# Substitutions in a nanobody against a head-tail adaptor protein

How does a binder grip a surface where greasy, polar and charged side chains lie side by side? This site on a head-tail adaptor protein, built largely from strands with helical segments nearby, poses that problem. Burying nonpolar groups is generally favorable, but polar groups stripped of water need new partners.

Target sequence: MSLIGEMRNRIALQTLSSSTDAGGGKTTSYSTQTTVWAKVVNNSGSESVFGDQLRATNNFTFTIRYLSTLTTAYRISYDSKTFNITGIVDLDEGKRKFQVITATEGVAT

Starting nanobody sequence: QVQLVESGGGLVQPGGSLRLSCAASGFTFSSSIMNWYRQVPGQGLEWVTSIALDGRAYYADSVKGRFTVSRDNPKSTVSLQMNSLKPEDTGVYYCMAIDLARGGLQHWGQGTQVTVSS

Modelled complex:
């Protein structure tokens, strides 16, 4: 199965933005910058050698086509959940075909 | 069965060096992205470094210039050379593999303790 054929899930790539409300206060919220197809692997249900600590972290792997603007400051929205990106690695040295994202489920808003 | 076994941790004074090693078995190491994470007491899991299939390395800002990751595909090992260690580097260091042959499934080691203290 090709990697592209396994990208069956849509995920939203979000950044934090600020705005000023009518009362002059600052609000921050995430806004979707783009939505992409991804391969999603949920590692949260796996027993791990560290026992319960890794399970409680709810680790996910997302694989997408290369996106040059992606940084660890982005969040992922998927399946009504929000994920904090912990790492981004390109699969092919300088060829910019795919990226692998490690992420942990954050506290949802 | 999949195993990742970290070694090389210990107690070291500030400014000292340690070399961690992670021995892998039970999966296709050469098609796996290898990673080091650390757990600092009272904090969450922190990404430290990653090394791609072709050996390109990525580092957290907090360790750039002090840590060097390397991999030896024939021996199925990944190593982390840690120099100029600081007390804030104290934690449990975990080896993690993103197994691309298994769709990106994560394999985690048991961790090795690194303590930087005078």
């Amino acid at each position: 199965m090709s990697l592209i054929g396994e990208m069956r899930n849509r995920i939203a790539l979000q950044t934090l933005s600020s705005s000023t409300d009518a009362g002059g206060g600052k609000t921050t919220s995430y806004s979707t910058q783009t939505t992409v197809w991804a391969k999603v692997v949920n590692n949260s249900g796996s027993e791990s050698v560290f026992g319960d600590q890794l399970r409680a972290t709810n680790n996910f792997t997302f694989t997408i086509r290369y996106l040059s603007t992606l940084t660890t400051a982005y969040r992922i929205s998927y399946d009504s959940k929000t994920f904090n990106i912990t790492g981004i690695v390109d699969l092919d040295e300088g060829k910019r075909k795919f990226q692998v994202i490690t992420a942990t489920e954050g506290v949802a808003t | 069965q999949v195993q990742l076994v970290e070694s090389g941790g210990g107690l070291v004074q500030p400014g000292g060096s340690l070399r961690l090693s992670c021995a892998a078995s039970g999966f296709t190491f050469s098609s796996s992205i290898m990673n080091w994470y650390r757990q600092v007491p009272g904090q969450g899991l922190e990404w430290v470094t990653s090394i791609a299939l072709d050996g390109r390395a990525y580092y957290a800002d907090s360790v750039k210039g002090r840590f060097t990751v390397s991999r030896d595909n024939p021996k199925s090992t990944v190593s982390l050379q840690m120099n100029s260690l600081k007390p804030e580097d104290t934690g449990v260091y975990y080896c993690m593999a993103i197994d691309l042959a298994r769709g990106g499934l994560q394999h985690w080691g048991q961790g090795t303790q690194v303590t930087v203290s005078s």

All structures and binding outcomes here are computed rather than measured. Numbering is sequential along each chain, not an antibody scheme. Each design is compared with the baseline, the best design so far.

## Tyr58Phe + Leu105Gln

The binder's Tyr58, in CDR2, rests on target Val89, while Leu105, in CDR3, grazes target Val41 and Asn43. The call for this pair is that predicted binding is down, so the baseline stands. No reliable pose emerges to explain why.

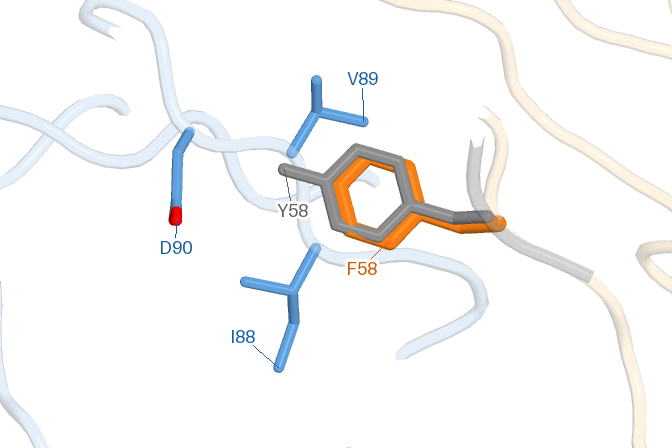
Tyr58Phe near target Ile88, Val89 and Asp90, with the old side chain gray, the new one orange and target residues blue. Throughout, dashed lines are the polar contacts of just the one model drawn; the description keeps to bonds found in a majority of the models.

## Ala52Phe + Gly103Tyr

Ala52 in CDR2 brushes target Val89 and Asp90, and the Gly103 backbone in CDR3 hydrogen-bonds to target Lys39. On evaluation, the pair hurts predicted binding badly and is dropped. The pose is uncertain, though crowding by either new ring is plausible.

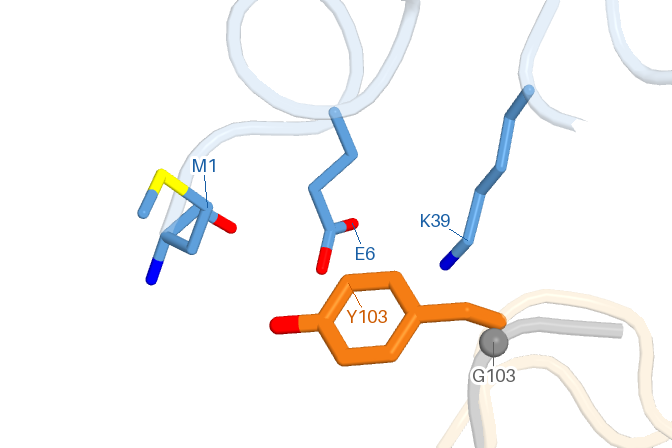
Gly103Tyr, laid onto the earlier pose, near target Met1, Glu6 and Lys39.

## Ile98Phe + Gly104Asn

In CDR3, Ile98 lies against target Val100 and Thr102, and the Gly104 backbone hydrogen-bonds to target Thr61. The model predicts severely impaired binding, and neither substitution is kept. Without a dependable pose, the cause remains open.

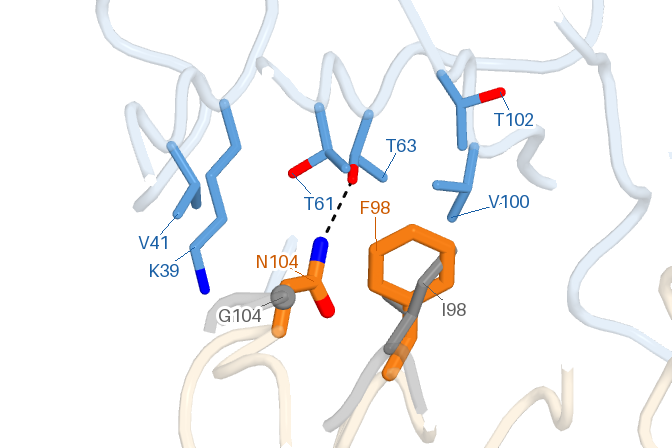
Ile98Phe + Gly104Asn near target Thr61, Val100 and Thr102.

## Gly104Phe + Gln106Ile

Gly104 offers its backbone bond to target Thr61, while Gln106 hydrogen-bonds to target Asn43, Phe60 and Thr61. Here the prediction is that binding is up, and both substitutions enter the baseline.

Phe104 reaches target Leu3, Lys39, Thr63, Leu91 and Val100. Ile106 keeps the backbone bond to target Asn43 and leans on Thr61. Several hydrogen bonds disappear, so nonpolar burial probably outweighs their loss, although neither substitution is tested alone.

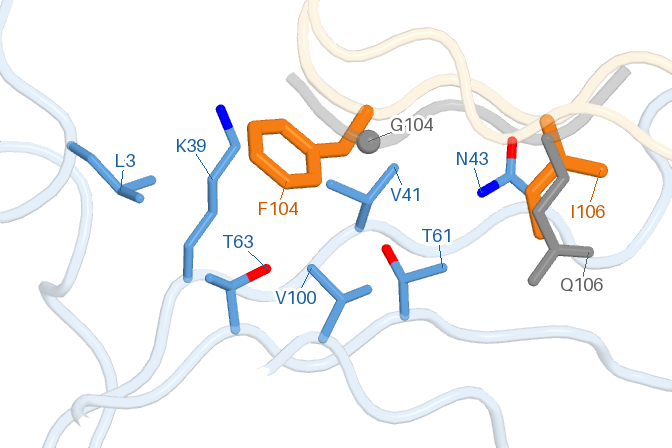
Gly104Phe + Gln106Ile among target Leu3, Lys39, Asn43, Thr61 and Val100.

## Leu53Asn + Arg56Lys

In CDR2, Leu53 has no lasting target contact, and Arg56 lies against target Glu93. Evaluation shows the pair helping predicted binding, so both carry forward.

Asn53 skims target Leu91, and Lys56 forms a salt bridge with target Asp90. The binder's Asp54 also no longer sits close to target Glu93, suggesting relief of repulsion between two acids.

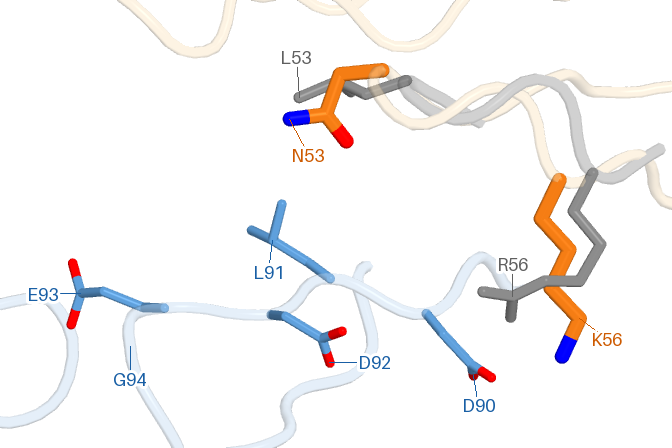
Leu53Asn + Arg56Lys beside target Asp90, Leu91 and Glu93.

## Ala52Leu + Lys56Pro

Ala52 lightly touches target Val89 and Asp90, and Lys56 pairs with that aspartate. The computed call is weaker binding, leaving the baseline unchanged. Leu52 settles against target Val89, but the salt bridge goes, as does a hydrogen bond from binder Tyr58 to the target's Asp90 backbone. Those losses may outweigh the added contact.

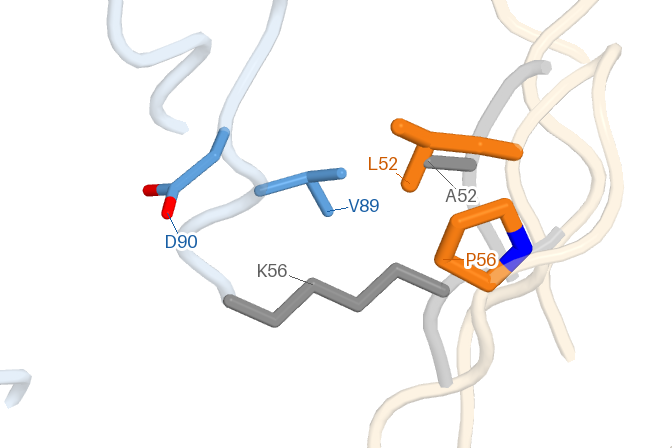
Ala52Leu + Lys56Pro beside target Val89 and Asp90.

## Ile33Leu + Tyr58His

Ile33 in CDR1 contacts target Val89 and Val100. Tyr58 covers target Val89 and Asp90, bonding to the latter's backbone. When evaluated, the pair hurts modelled binding and is discarded. Leu33 retains both valines, whereas His58 loses the valine contact and hydrogen bond, making the shorter ring the likelier cause.

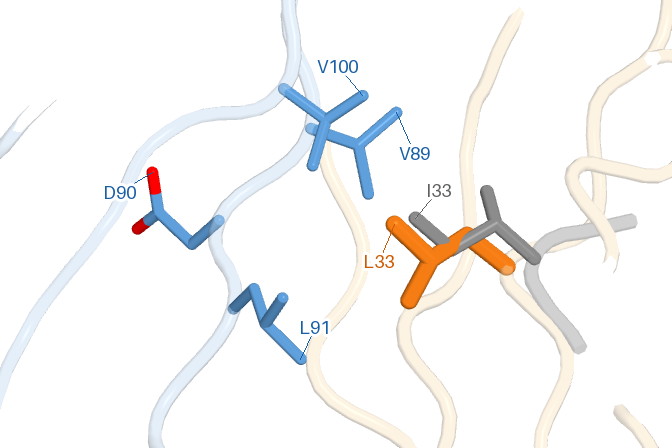
Ile33Leu near target Val89, Leu91 and Val100.

## Ile33Thr + Tyr58Met + Leu100Met

Binder Ile33 and Tyr58 share target Val89, and Leu100 in CDR3 meets target Leu91. The model's output is impaired binding, so the baseline holds. Both methionines preserve their predecessors' packing partners, but Met58 lacks the hydrogen bond and Thr33 loses target Val100. Either loss could matter.

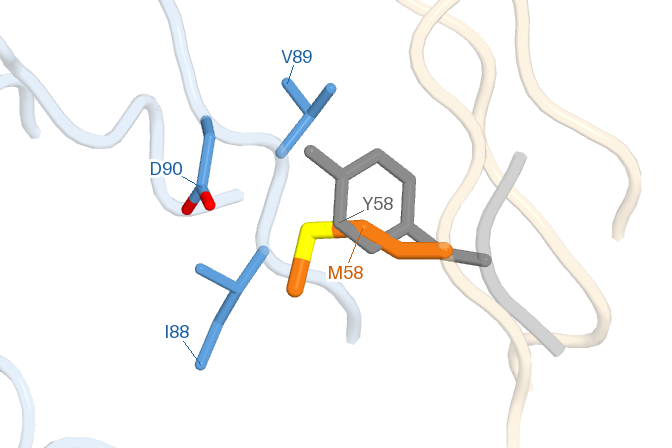
Tyr58Met beside target Ile88, Val89 and Asp90.

## Tyr58Trp + Ile106Val

Tyr58 bonds to the target's Asp90 backbone, and Ile106 touches target Asn43 and Thr61. The call is that predicted binding is sharply down, and the pair is dropped. Trp58 keeps its neighbors without the hydrogen bond, and the shorter Val106 loses target Thr61. These modest changes do not fully explain so large a fall.

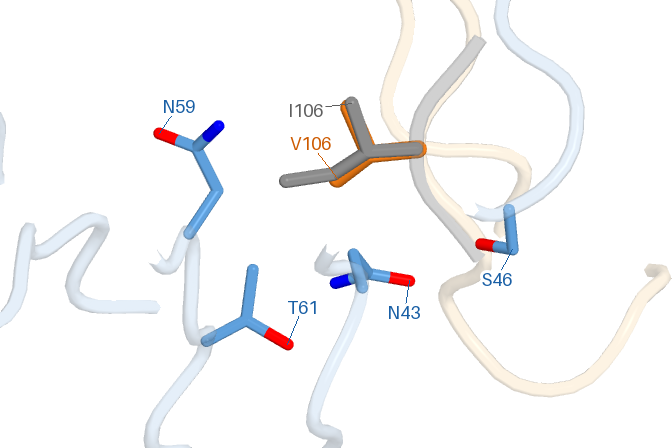
Ile106Val near target Asn43, Asn59 and Thr61.

## Phe104Gly + Leu105Glu + Ile106Leu

Phe104 nestles among target Leu3, Lys39, Leu91 and Val100. Leu105 grazes target Asn43, to which Ile106 makes a backbone bond. Evaluated together, the substitutions greatly hurt predicted binding and are set aside.

Gly104 gives up the ring's contacts, and Leu106 loses the backbone bond while still touching the target. Glu105 only brushes target Val41. Uncovering the nonpolar patch is probably a major cost.

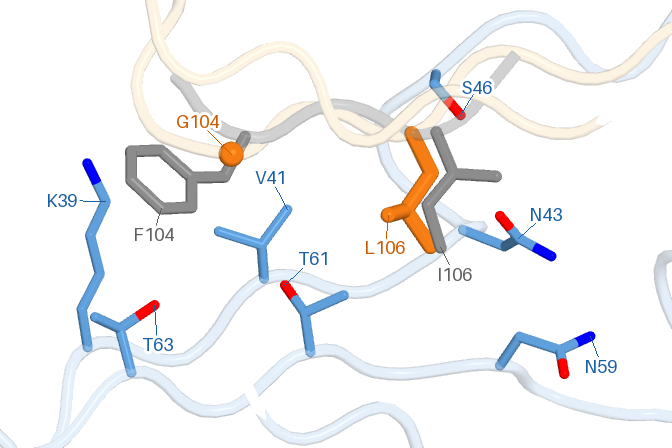
Phe104Gly + Ile106Leu near target Lys39, Val41, Asn43 and Thr61.

## Lys56Tyr + Leu100Trp

Lys56 forms the salt bridge to target Asp90, and Leu100 rests against target Leu91. The model predicts strongly impaired binding, so neither substitution stays. Tyr56 finds no stable partner, and Trp100 gains none beyond target Leu91. The design seems to trade a charge pair for unproductive bulk.

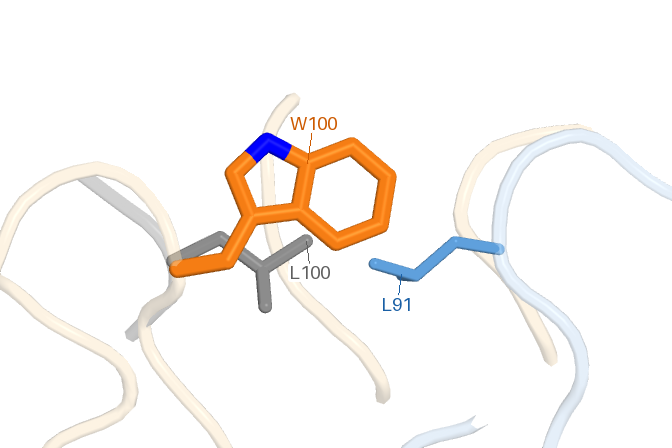
Leu100Trp beside target Leu91.

## Ile33Met + Ala101Glu + Leu105Glu

Ile33 touches target Val89 and Val100, Ala101 in CDR3 has no regular partner, and Leu105 skims target Asn43. The computed verdict is that binding is up, and all three join the baseline.

The pose shifts. Met33 adds target Leu91, and binder Leu45, Trp47 and Tyr58 gain target Asn59, Thr102 and Ile88, respectively. Glu101 remains free, and Glu105 just reaches target Lys39. Broader packing may explain the gain, which comes despite losing the binder's Lys56 salt bridge.

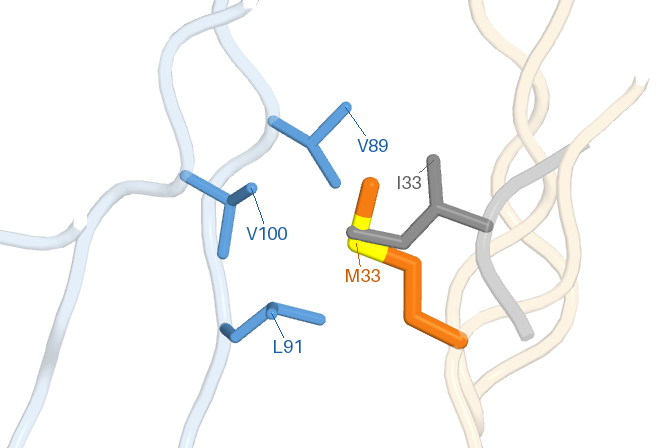
Ile33Met against target Val89, Leu91 and Val100.

## Tyr58Val + Gly103Arg + Phe104Trp

Tyr58 now covers target Ile88 and Val89, and Gly103 bonds to target Lys39. Phe104 sits among target Leu3, Thr63, Leu91, Glu93, Phe98 and Val100. On evaluation, this trio hurts predicted binding and is not kept.

Trp104 keeps those neighbors, and Arg103 adds a salt bridge to target Glu6. However, Val58 loses target Ile88 and the Asp90 bond, and Trp104 lacks phenylalanine's backbone bond to target Lys39. The new charge pair apparently cannot compensate.

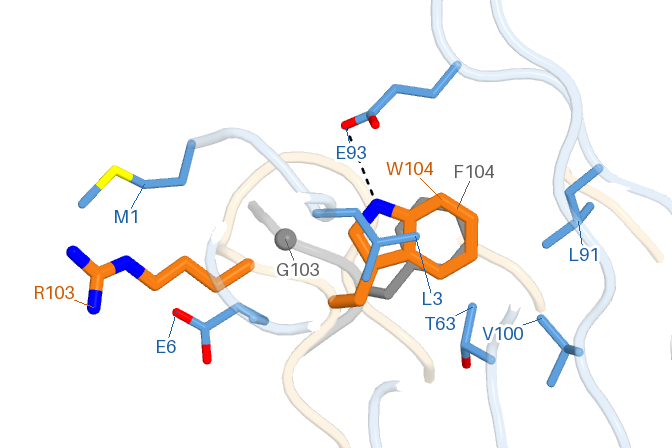
Gly103Arg + Phe104Trp among target Met1, Leu3, Glu6 and Leu91.

## Tyr58Phe + Met96Pro + Phe104Tyr

Tyr58 bonds to target Asp90, Met96 at the base of CDR3 grazes target Thr61, and Phe104 occupies the patch around target Leu3. Modelled binding comes out severely impaired, so the baseline remains.

In a shifted pose, Phe58 lacks the hydrogen bond, Pro96 loses contact, and Tyr104 leaves the patch for target Val41. A hydroxyl may be costly to bury there, or proline may distort the backbone.

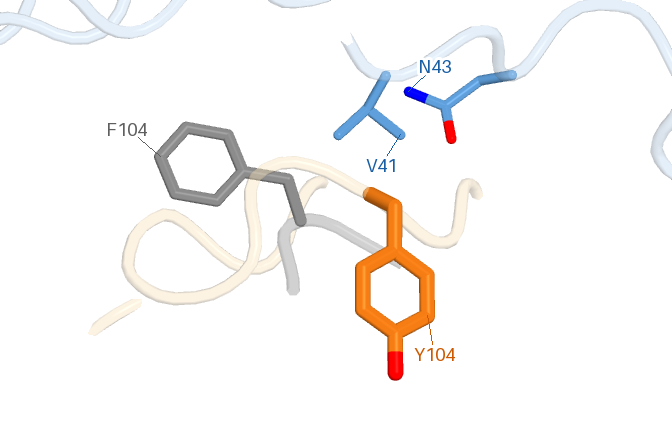
Phe104Tyr near target Val41 and Asn43, with the old binder laid onto the new pose.

## Tyr58Leu + Phe104Leu

Tyr58 lies along target Ile88 to Asp90, while Phe104 spans the patch including target Phe98 and Val100. The call is that predicted binding is far down, and both substitutions are dropped. The binder shifts, Leu58 disengages, and Leu104 retains only target Leu3 and Leu91. Hydrophobicity without the rings' reach appears insufficient.

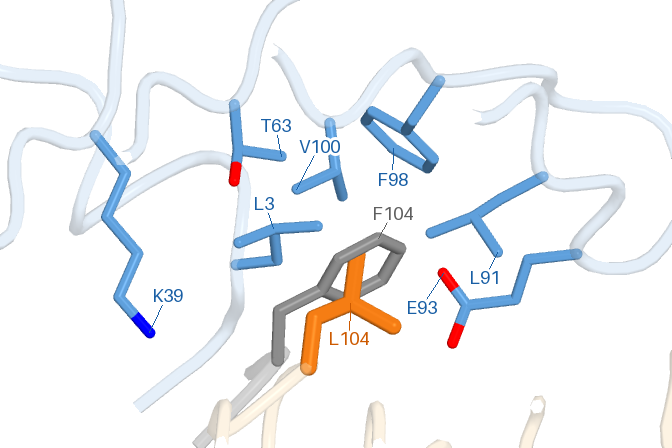
Phe104Leu amid target Leu3, Leu91, Phe98 and Val100.

## Ser50Ala + Ala52Ser + Leu100Pro

Ser50 and Ala52 in CDR2 both brush target Val89, and Leu100 contacts target Leu91. Evaluation finds that the trio hurts predicted binding, so it is discarded. Ala50 and Ser52 remain marginal, Pro100 makes only glancing contacts, and binder Phe104 loses target Val100 and its bond to Lys39. Proline may reshape CDR3.

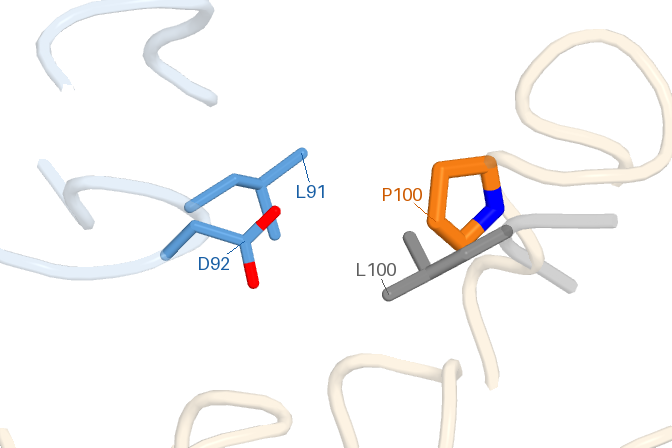
Leu100Pro near target Leu91 and Asp92.

## The resulting nanobody

The best design overall carries Ile33Met + Leu53Asn + Arg56Lys + Ala101Glu + Gly104Phe + Leu105Glu + Gln106Ile. It is predicted to bind far better than the start, with a confidently modelled interface.

Final sequence: QVQLVESGGGLVQPGGSLRLSCAASGFTFSSSMMNWYRQVPGQGLEWVTSIANDGKAYYADSVKGRFTVSRDNPKSTVSLQMNSLKPEDTGVYYCMAIDLERGFEIHWGQGTQVTVSS

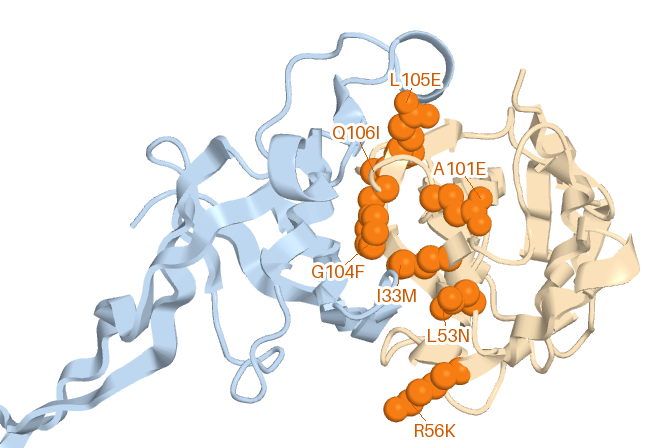
The final complex, with the target pale blue, the binder pale orange and substituted side chains as orange spheres.

## What this target wants

The predictions favor broad nonpolar contact supported by backbone hydrogen bonds. In CDR3, they favor phenylalanine at 104 for the patch around target Leu3, Leu91, Phe98 and Val100, isoleucine at 106 against target Val41 and Thr61, leucine at 100 and glycine at 103.

Elsewhere, they favor a flexible methionine at binder position 33, spanning target Val89, Leu91 and Val100, and tyrosine at 58, offering both a ring and a hydroxyl for the target's Asp90 backbone. The framework contributes too: Tyr37 and Trp47 cover target Thr102, while Leu45, Tyr94 and Trp108 surround target Phe50.

Because substitutions come in groups, these preferences are inferences. The predictions argue against replacing binder Tyr58 or Phe104, enlarging positions 52 or 103, putting proline at 56, 96 or 100, and giving up established packing for a new salt bridge.